# An antibody Fv against a ribosome-associated protein from Allisonella

The surface that this antibody covered had two sides to its character. One was a loop crowded with lysine and arginine, and the other a helical patch of small residues with polar neighbors. Both belonged to our target, a ribosome-associated protein from Allisonella, or possibly one domain of it.

The target sequence: MKQWTIRGEYIQLDQLLKKYDVISSGGQIGSYLAENEVTLNGTPVHEKRKKIRPGDTLRLSGEDIQILGED

The starting Fv: VH: QVKLQQSGAEFVKAGASVKLSCKTSGYNVLDLFVHWVKQSPGQGLEWIGEIDMENGKTNYNQKFKGKATLTVDKSSSTAYMHLNSLTSEDSAVYYCTSLDEGTPSWGQGTTVTVSS VL: DIELTQSPLSLPVSLGDQASISCTSSQSLLEDDDGSDLHWYLQKPGQSPKLLIYTVSYRASGVPDRFSGSGSGTDFTLKISRVEAADLGIYFCSQDLNYTVTFGGGTKLEIK

Folding the sequences together gives this model.
Amino acid sequence: MKQWTIRGEYIQLDQLLKKYDVISSGGQIGSYLAENEVTLNGTPVHEKRKKIRPGDTLRLSGEDIQILGED
Amino acid sequence: QVKLQQSGAEFVKAGASVKLSCKTSGYNVLDLFVHWVKQSPGQGLEWIGEIDMENGKTNYNQKFKGKATLTVDKSSSTAYMHLNSLTSEDSAVYYCTSLDEGTPSWGQGTTVTVSS
Amino acid sequence: DIELTQSPLSLPVSLGDQASISCTSSQSLLEDDDGSDLHWYLQKPGQSPKLLIYTVSYRASGVPDRFSGSGSGTDFTLKISRVEAADLGIYFCSQDLNYTVTFGGGTKLEIK
């Protein structure tokens, strides 16, 4: 399972996908969510600024990603 | 689907204040950012600001700092906008909306009429 | 602050005409690619605004394909290939770069 790290209590979905080069800019989040299945802990996500927290499992187009906090 | 229900029309004197409400309902409404938008007669739309429904963090259009104050009551899932020191220029329809959704929901609007 | 300038302010048409509405940004909405946070809304008389086009060219759910959006950088266009009575109202562009939202001044689509 791929692992991504975040600083602080949470990161917004658009910022996370930009951080890991899934999208090149925040403006692409709308088209990404329209064209790709995204779930957070098994629940579909439609919110561009969905809060993603350490311990969450994010699924992007069939790939599971474990979200970890930085110490 | 998120729904936004706004409070009723306000008829107030210049110099007074009003507090408008926006009740949110639906799945995961505390993850929302609620935006407020002003529509003056014969004018376009002006963004006032936004509030995070979970933690009350705000982001304002600089033009509306000092005029508008956004708050949230987390327990009732209700966002509020307080407008102070009203003038005739504040007479408008005010909307709340979830602009960040894939399909944004808009409240029905609250008309504020300021009399001299 | 980013300003959005729409033209025309009023667009009289006959039903069945093609309509074209322009939105020009005072600053580029591009960051490092072709993505732009430029959206289009329609407000019909007595109603709240409703999203038509998001991210320049993507139609919102239920929006007919006679609506199309295009553009990049500073210049954006909304086209309606065959205007119907249901399309009449005020069109607004909007942007939300850096989470600061602005709207264009509006274009009223109305019958000649």
């Amino acid at each position: 399972m791929k692992q991504w790290t975040i600083r602080g209590e949470y990161i917004q979905l658009d910022q996370l996908l930009k951080k890991y080069d899934v999208i090149s800019s925040g403006g692409q989040i709308g088209s990404y969510l329209a064209e790709n299945e995204v779930t957070l802990n098994g629940t579909p996500v439609h919110e561009k600024r969905k809060k993603i927290r350490p311990g969450d499992t994010l699924r992007l187009s069939g790939e599971d990603i474990q979200i970890l906090g930085e110490d | 689907q998120v729904k936004l229900q706004q409070s009723g029309a306000e008829f107030v004197k210049a110099g007074a204040s009003v507090k408008l409400s926006c009740k949110t309902s639906g799945y995961n409404v505390l993850d929302l950012f609620v935006h407020w938008v002003k529509q003056s007669p014969g004018q376009g739309l002006e963004w006032i600001g936004e509030i995070d429904m979970e933690n009350g963090k705000t982001n304002y259009n600089q033009k509306f700092k000092g005029k508008a104050t956004l708050t949230v009551d987390k327990s009732s899932s209700t966002a509020y906008m307080h407008l102070n020191s009203l003038t005739s220029e504040d007479s408008a329809v005010y909307y709340c909306t979830s602009l960040d959704e894939g399909t944004p929901s808009w409240g029905q609007g609250t008309t504020v009429t300021v009399s001299s | 602050d980013i300003e959005l300038t729409q033209s025309p302010l009023s667009l009289p048409v006959s039903l069945g005409d093609q309509a074209s509405i322009s939105c020009t940004s005072s600053q580029s909405l591009l960051e490092d690619d072709d993505g732009s946070d430029l959206h289009w809304y329609l407000q019909k008389p007595g109603q709240s605004p409703k999203l038509l086009i998001y991210t320049v060219s993507y139609r919102a759910s239920g929006v007919p394909d006679r609506f199309s959006g295009s553009g990049s950088g500073t210049d954006f266009t909304l086209k309606i290939s065959r205007v119907e009575a249901a399309d009449l109202g005020i069109y607004f562009c909007s942007q939300d770069l850096n989470y600061t939202v602005t709207f264009g001044g509006g274009t009223k689509l109305e019958i000649k």

Every structure and every change in binding here was computed, and none was measured. HC and LC mark the binder's heavy and light chains, numbered sequentially along each, and residues without a chain label belong to the target.

At the start, acidic HC residues faced R49, K50, K51 and R53, while the LC reached the helix around G30 and the polar group of Q12, D14 and Q15. At each step, a script altered the best design so far, which we will call the reference.

## Step 1: HC G102V

The binder was altered by HC G102V, and its predicted grip on the target tightened. The glycine, in CDR-H3, had only grazed H46. Valine packed against L33 and formed a backbone-to-backbone hydrogen bond with H46, while HC D31 gained packing on K50 and LC D37 on G27. A branched hydrophobic side chain probably suited the leucine and may have steadied the loop. This became the reference.

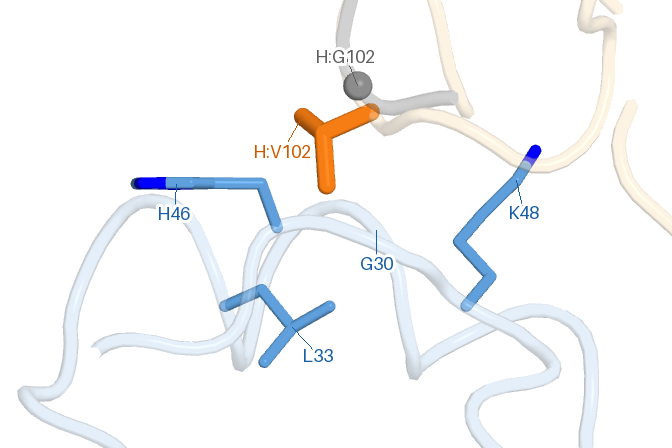
HC G102V near G30, L33, H46 and K48, with the old side chain gray, the new one orange and target residues blue. These views use one predicted model apiece and draw its polar contacts as dashes; a bond that most other predictions lack is treated as absent in the text.

## Step 2: LC D33E

With LC D33E, binding would probably be much the same. In the reference, this CDR-L1 aspartate only brushed K18, and the longer glutamate found no lasting partner. LC D37 gained a hydrogen bond to the backbone of G27, without evident benefit. The reference stood.

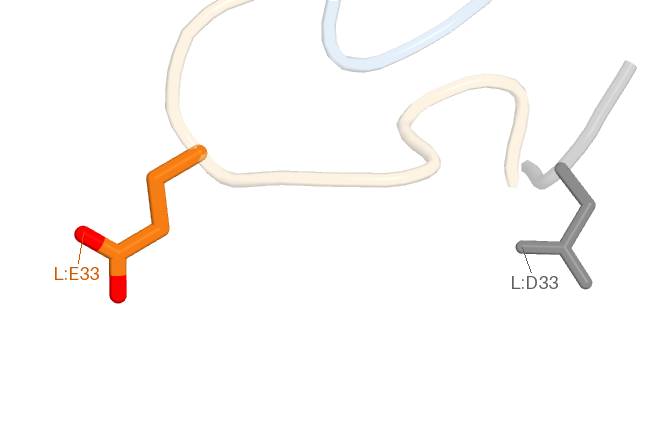
LC D33E, with the old binder laid onto the new pose and no target residue near enough to draw.

## Step 3: LC Y54F

Next came LC Y54F, and the modelled hold was tighter. This framework position lay against G30 and A34 with either ring, and LC D33 gained a hydrogen bond to S24. Glycine and alanine leave a flat, fairly nonpolar surface on a helix, so removing the hydroxyl may have spared the cost of stripping water from it. The phenylalanine joined HC V102 in the reference.

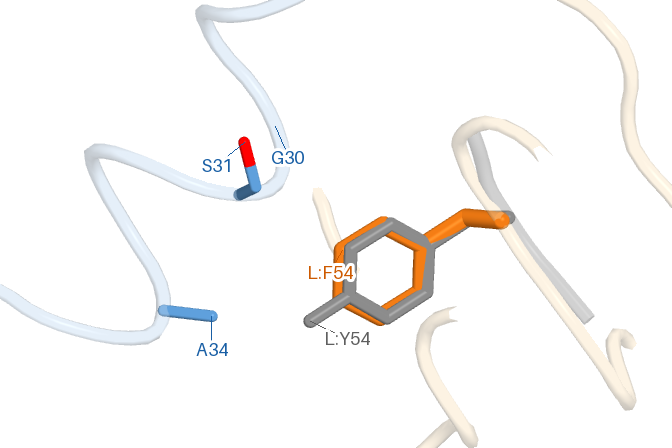
LC Y54F beside G30, S31 and A34.

## Step 4: LC D34N

In the LC D34N mutant, predicted binding was preserved. The CDR-L1 aspartate had no steady partner, whereas the neutral asparagine rested against Q28. That added contact apparently counted for little, and the substitution was not kept.

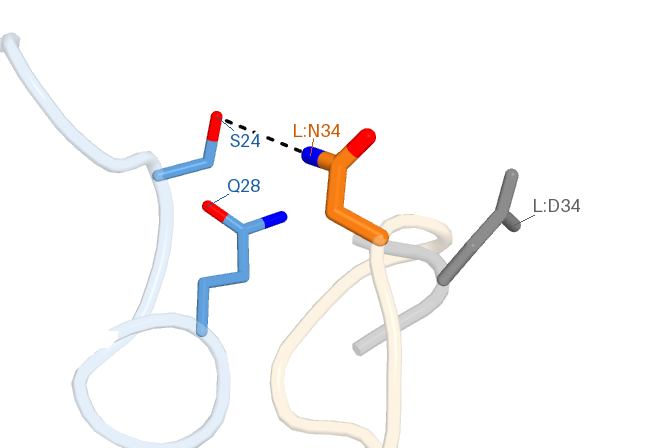
LC D34N with S24 and Q28.

## Step 5: HC F33D and HC V102A

With HC F33D and HC V102A together, affinity was expected to fall sharply. The phenylalanine in CDR-H1 had packed on R49, and the valine on L33. The variant could not be placed on the target with confidence, so its contacts were unknown. Both substitutions removed hydrophobic bulk, a plausible cause, but their shares could not be separated. The reference stayed.

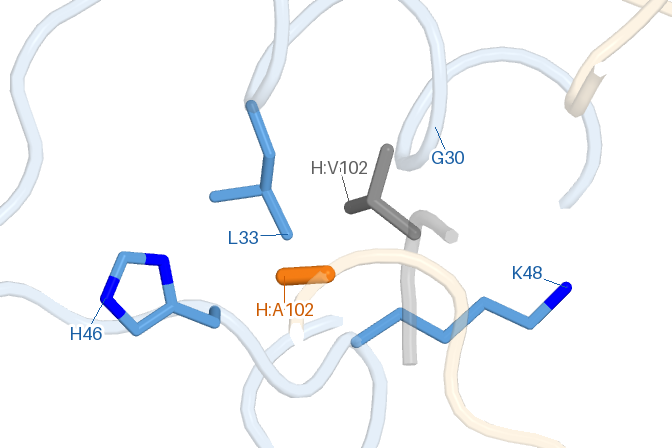
HC V102A with G30, L33, H46 and K48.

## Step 6: HC D100I

HC D100I loosened the predicted grip. This CDR-H3 aspartate had packed on R49, formed a salt bridge with it, and bonded backbone to backbone with K48. Isoleucine kept a backbone hydrogen bond to K48 but lost R49.

The neighbors shifted too. HC E101 and HC V102 gained contacts with K48, while the bonds from HC V102 to H46 and from LC D33 to S24 disappeared. The new contacts seemingly could not replace an acid beside the arginine, and the aspartate remained.

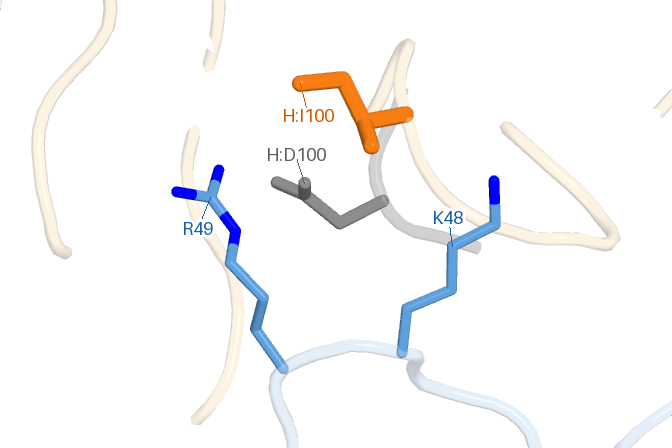
HC D100I beside K48 and R49.

## Step 7: HC F33V

With HC F33V alone, binding would probably be compromised. Valine scarcely reached R49, where phenylalanine had packed, and the LC D33 bond to S24 was lost. An aromatic ring offers a broad face to an arginine side chain, which a short aliphatic group probably could not match. The ring stayed in the reference.

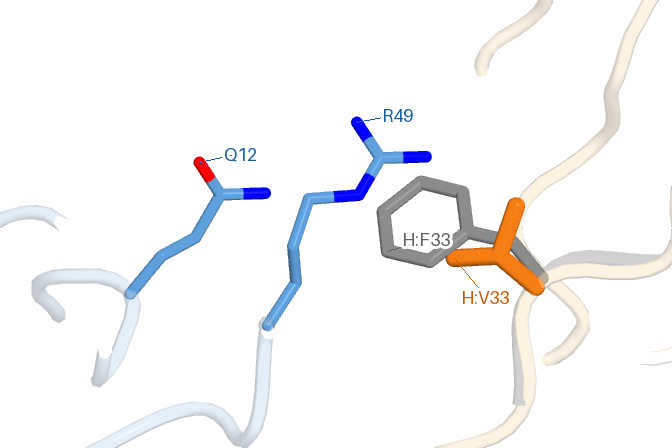
HC F33V with Q12 and R49.

## Step 8: LC Y99R

The substitution here was LC Y99R, and the computed hold was looser. The CDR-L3 tyrosine had hydrogen-bonded to Q12, D14 and Q15 while packing on R49. Arginine kept the Q12 bond and the packing, and even made a salt bridge with D14. However, it lost Q15 and brought positive charge close to R49, and LC D33 let go of S24. Repulsion may have helped outweigh the new salt bridge. The variant was set aside.

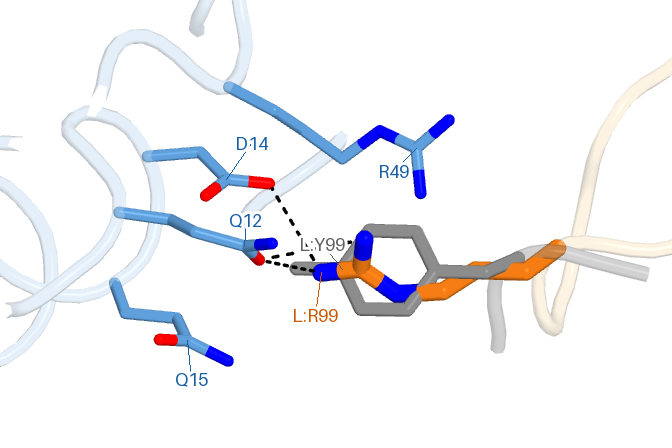
LC Y99R among Q12, D14, Q15 and R49.

## Step 9: HC D52S and LC D37I

In the mutant carrying HC D52S and LC D37I, predicted binding was greatly diminished. The CDR-H2 aspartate had formed a salt bridge with K51, and the CDR-L1 aspartate had packed on G27. No reliable pose emerged. Losing the charge pair, or crowding G27 with a branched side chain, could each have contributed. Neither substitution went forward.

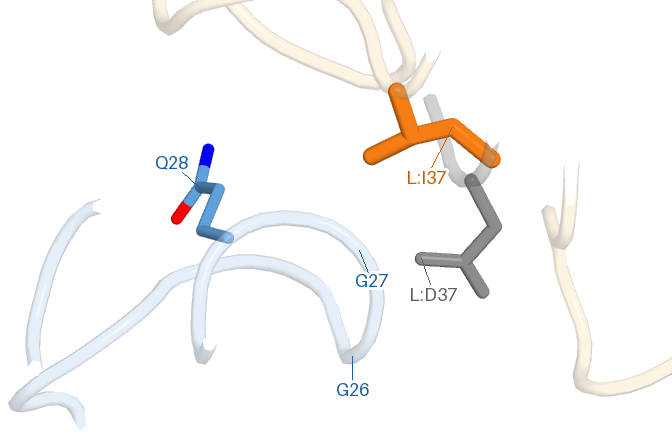
LC D37I near G26, G27 and Q28.

## Step 10: LC Y99K

Given LC Y99K, affinity was expected to decrease. Lysine held no steady contact, giving up the tyrosine's hydrogen bonds and its packing on R49. Both basic replacements had now fared worse, suggesting that this site preferred a neutral ring with a polar tip, despite the nearby D14. Tyrosine was retained.

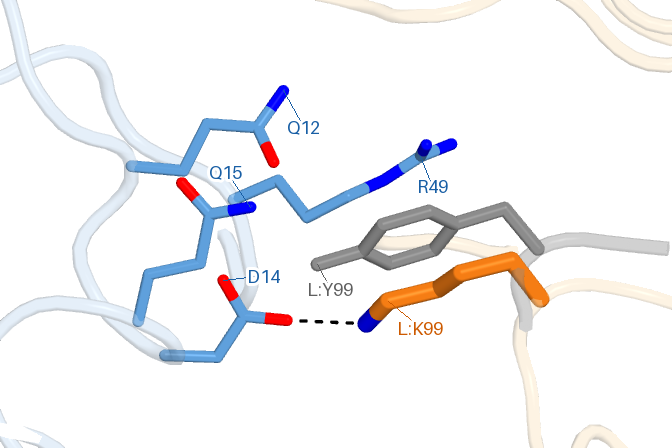
LC Y99K with Q12, D14, Q15 and R49.

## Step 11: HC N28T and HC E54D

The binder was altered by HC N28T and HC E54D, leaving its predicted grip about as it was. In CDR-H1, threonine packed on E47, where asparagine had only skimmed T43 and K50. In CDR-H2, the shorter aspartate kept the glutamate's salt bridges to K51 and R53. Charge seemed to matter more there than length, although the paired test left room for offsetting effects. The reference was unchanged.

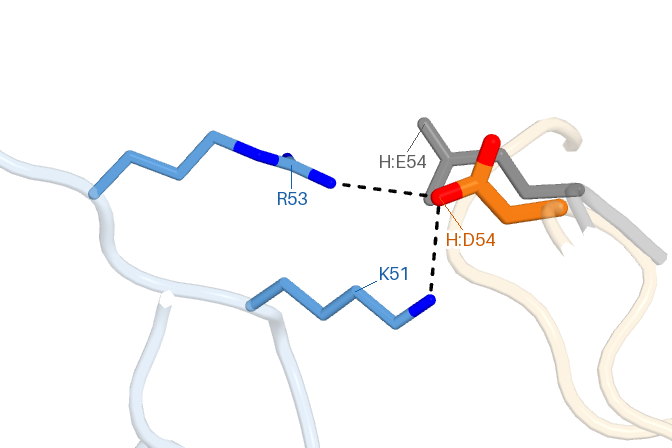
HC E54D facing K51 and R53.

## Step 12: LC D33N

If LC D33N were made, binding would probably be little affected. The aspartate now packed on S24 and hydrogen-bonded to it, while asparagine made only glancing contact with S24 and Q28. That bond therefore looked dispensable, and its disappearance was unlikely to explain the earlier setbacks. We kept the same reference.

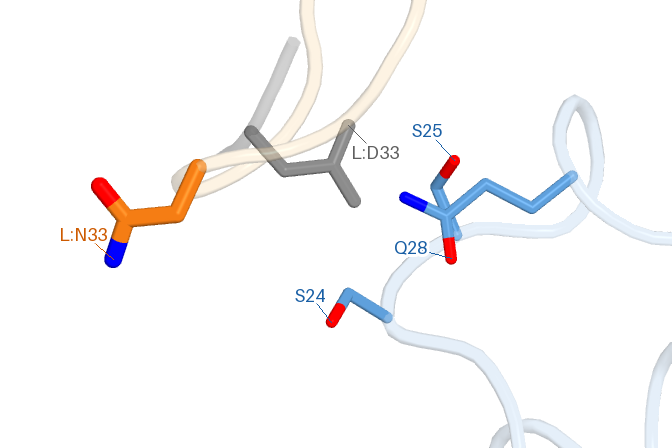
LC D33N near S24, S25 and Q28.

## Step 13: HC D52L

Then came HC D52L, with a far looser predicted hold. Leucine could not supply the aspartate's salt bridge to K51, and no dependable pose was found. Because this substitution stood alone, it pointed to HC D52 itself, probably as the charged partner of that lysine. It also made the serine in step 9 a likely suspect. The aspartate stayed.

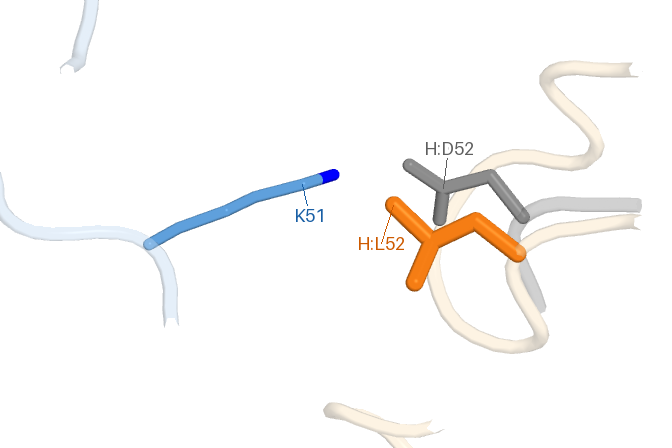
HC D52L by K51, with the variant laid onto the earlier design's pose.

## Step 14: HC E101T and LC G35D

In the mutant with HC E101T and LC G35D, predicted binding was enhanced. Both positions were peripheral before and after: the CDR-H3 residue brushed H46 and K48, with threonine also grazing E47, and the CDR-L1 residue brushed S25 and Q28. Elsewhere, LC D34 gained a hydrogen bond to Q28, LC D33 lost its bond to S24, and HC D31 came near the like charge of E47.

These contacts did not clearly explain the gain. Removing an acid near E47 or reshaping CDR-L1 might have helped, but neither substitution was tested alone. Both entered the reference.

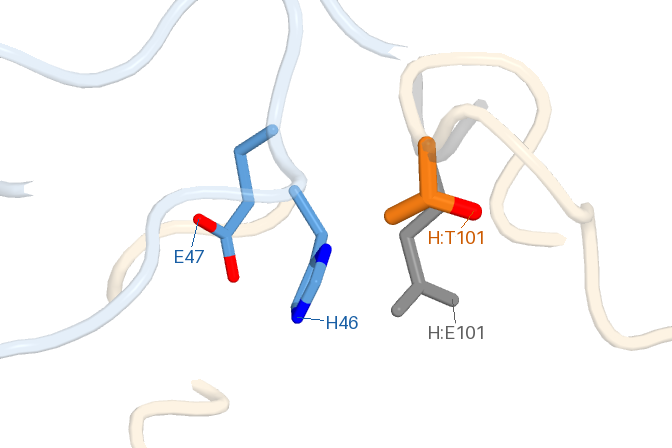
HC E101T near H46 and E47.

## Step 15: HC L99V and HC D100G

With HC L99V and HC D100G, affinity was expected to drop steeply. Valine lost the leucine's faint touch on K48. Glycine kept the backbone bond to K48 but gave up the salt bridge to R49. HC T101 gained packing on E47 and HC D31 moved away from that acid, while HC E54 lost packing on K51 and LC D34 its bond to Q28.

As in step 6, the backbone bond seemed insufficient without the acid, though the valine or a more flexible CDR-H3 may have added to the damage. The pair was discarded.

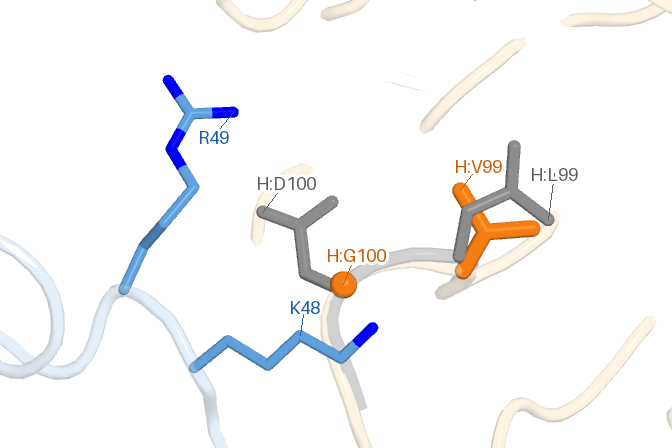
HC D100G and HC L99V with K48 and R49.

## Step 16: LC E31D and LC F54Y

LC E31D and LC F54Y together greatly loosened the modelled grip. The CDR-L1 glutamate had formed a salt bridge with K18 and packed on S25. The shorter aspartate held neither, and LC D33 took over both, while LC D35 bonded to S25. The restored tyrosine still packed on G30 and S31 and bonded to the S31 backbone, but lost A34.

LC Y99 also lost its bonds to Q12 and D14, and LC D34 its bond to Q28, suggesting a wider shift of the LC. Step 3 gave reason to suspect the tyrosine, but the shortened acid could also have contributed. The reference held.

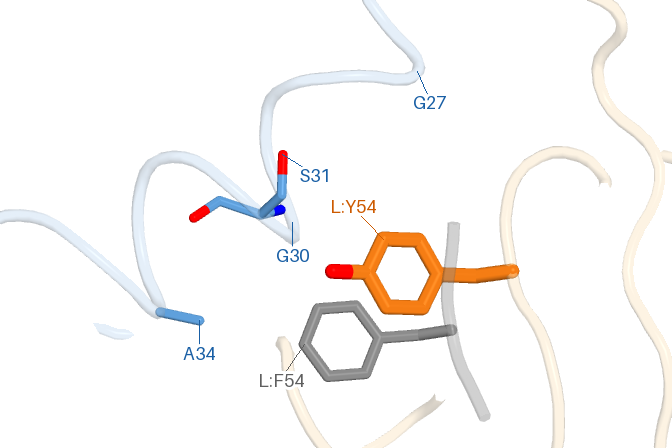
LC F54Y with G27, G30, S31 and A34.

## Step 17: HC D52L and HC L99N

With HC D52L and HC L99N, binding would probably be severely compromised. The reference had the salt bridge from HC D52 to K51 and a light touch from HC L99 on K48, whereas the variant had no trustworthy pose. HC D52L alone had produced a similar result, so little could be learned about the asparagine. Neither was adopted.

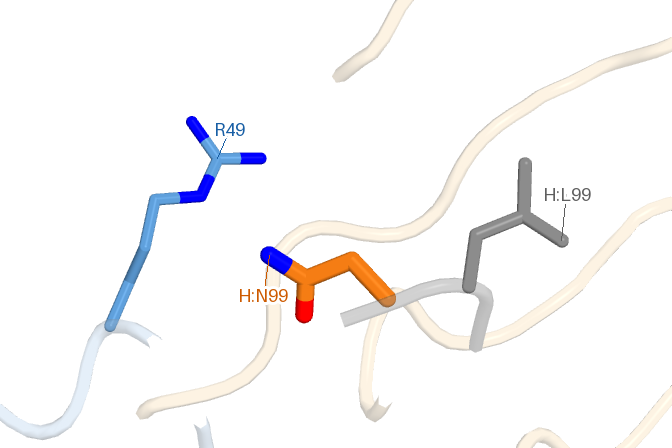
HC L99N near R49, with the variant laid onto the earlier design's pose.

## The resulting design

The best design was the reference from step 14, carrying HC G102V, HC E101T, LC G35D and LC Y54F. It was predicted to bind far better than the starting Fv, and its interface was modelled with confidence.

Its sequence: VH: QVKLQQSGAEFVKAGASVKLSCKTSGYNVLDLFVHWVKQSPGQGLEWIGEIDMENGKTNYNQKFKGKATLTVDKSSSTAYMHLNSLTSEDSAVYYCTSLDTVTPSWGQGTTVTVSS VL: DIELTQSPLSLPVSLGDQASISCTSSQSLLEDDDDSDLHWYLQKPGQSPKLLIFTVSYRASGVPDRFSGSGSGTDFTLKISRVEAADLGIYFCSQDLNYTVTFGGGTKLEIK

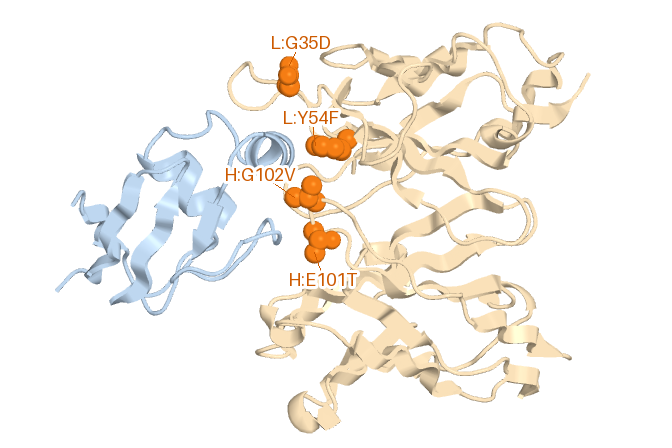
The whole final complex, with the target pale blue, the binder pale orange and side chains that differ from the start as orange spheres.

## What this target wants from a binder

The predictions favored acids facing the basic loop, most clearly HC D52 at K51 and HC D100 at R49. Either acid appeared acceptable at HC position 54, opposite K51 and R53. HC E50 paired with R49, HC D31 with K50, and LC E31 and LC D32 with K18, though none of these was tested alone.

Around R49, they favored the rings of HC F33 and LC Y99, the latter also bonding to Q12 and D14. On the helix, they favored hydrophobic side chains, with HC V102 against L33 and LC F54 over G30, S31 and A34. LC positions 33 and 34 tolerated the conservative substitutions tried.

The modelled results argued against removing the acids at HC 52 and 100, shrinking HC F33, placing positive charge at LC 99, or restoring the hydroxyl at LC 54. A new contact was not enough to make a better design, and appeared least useful when it came at the expense of those around R49.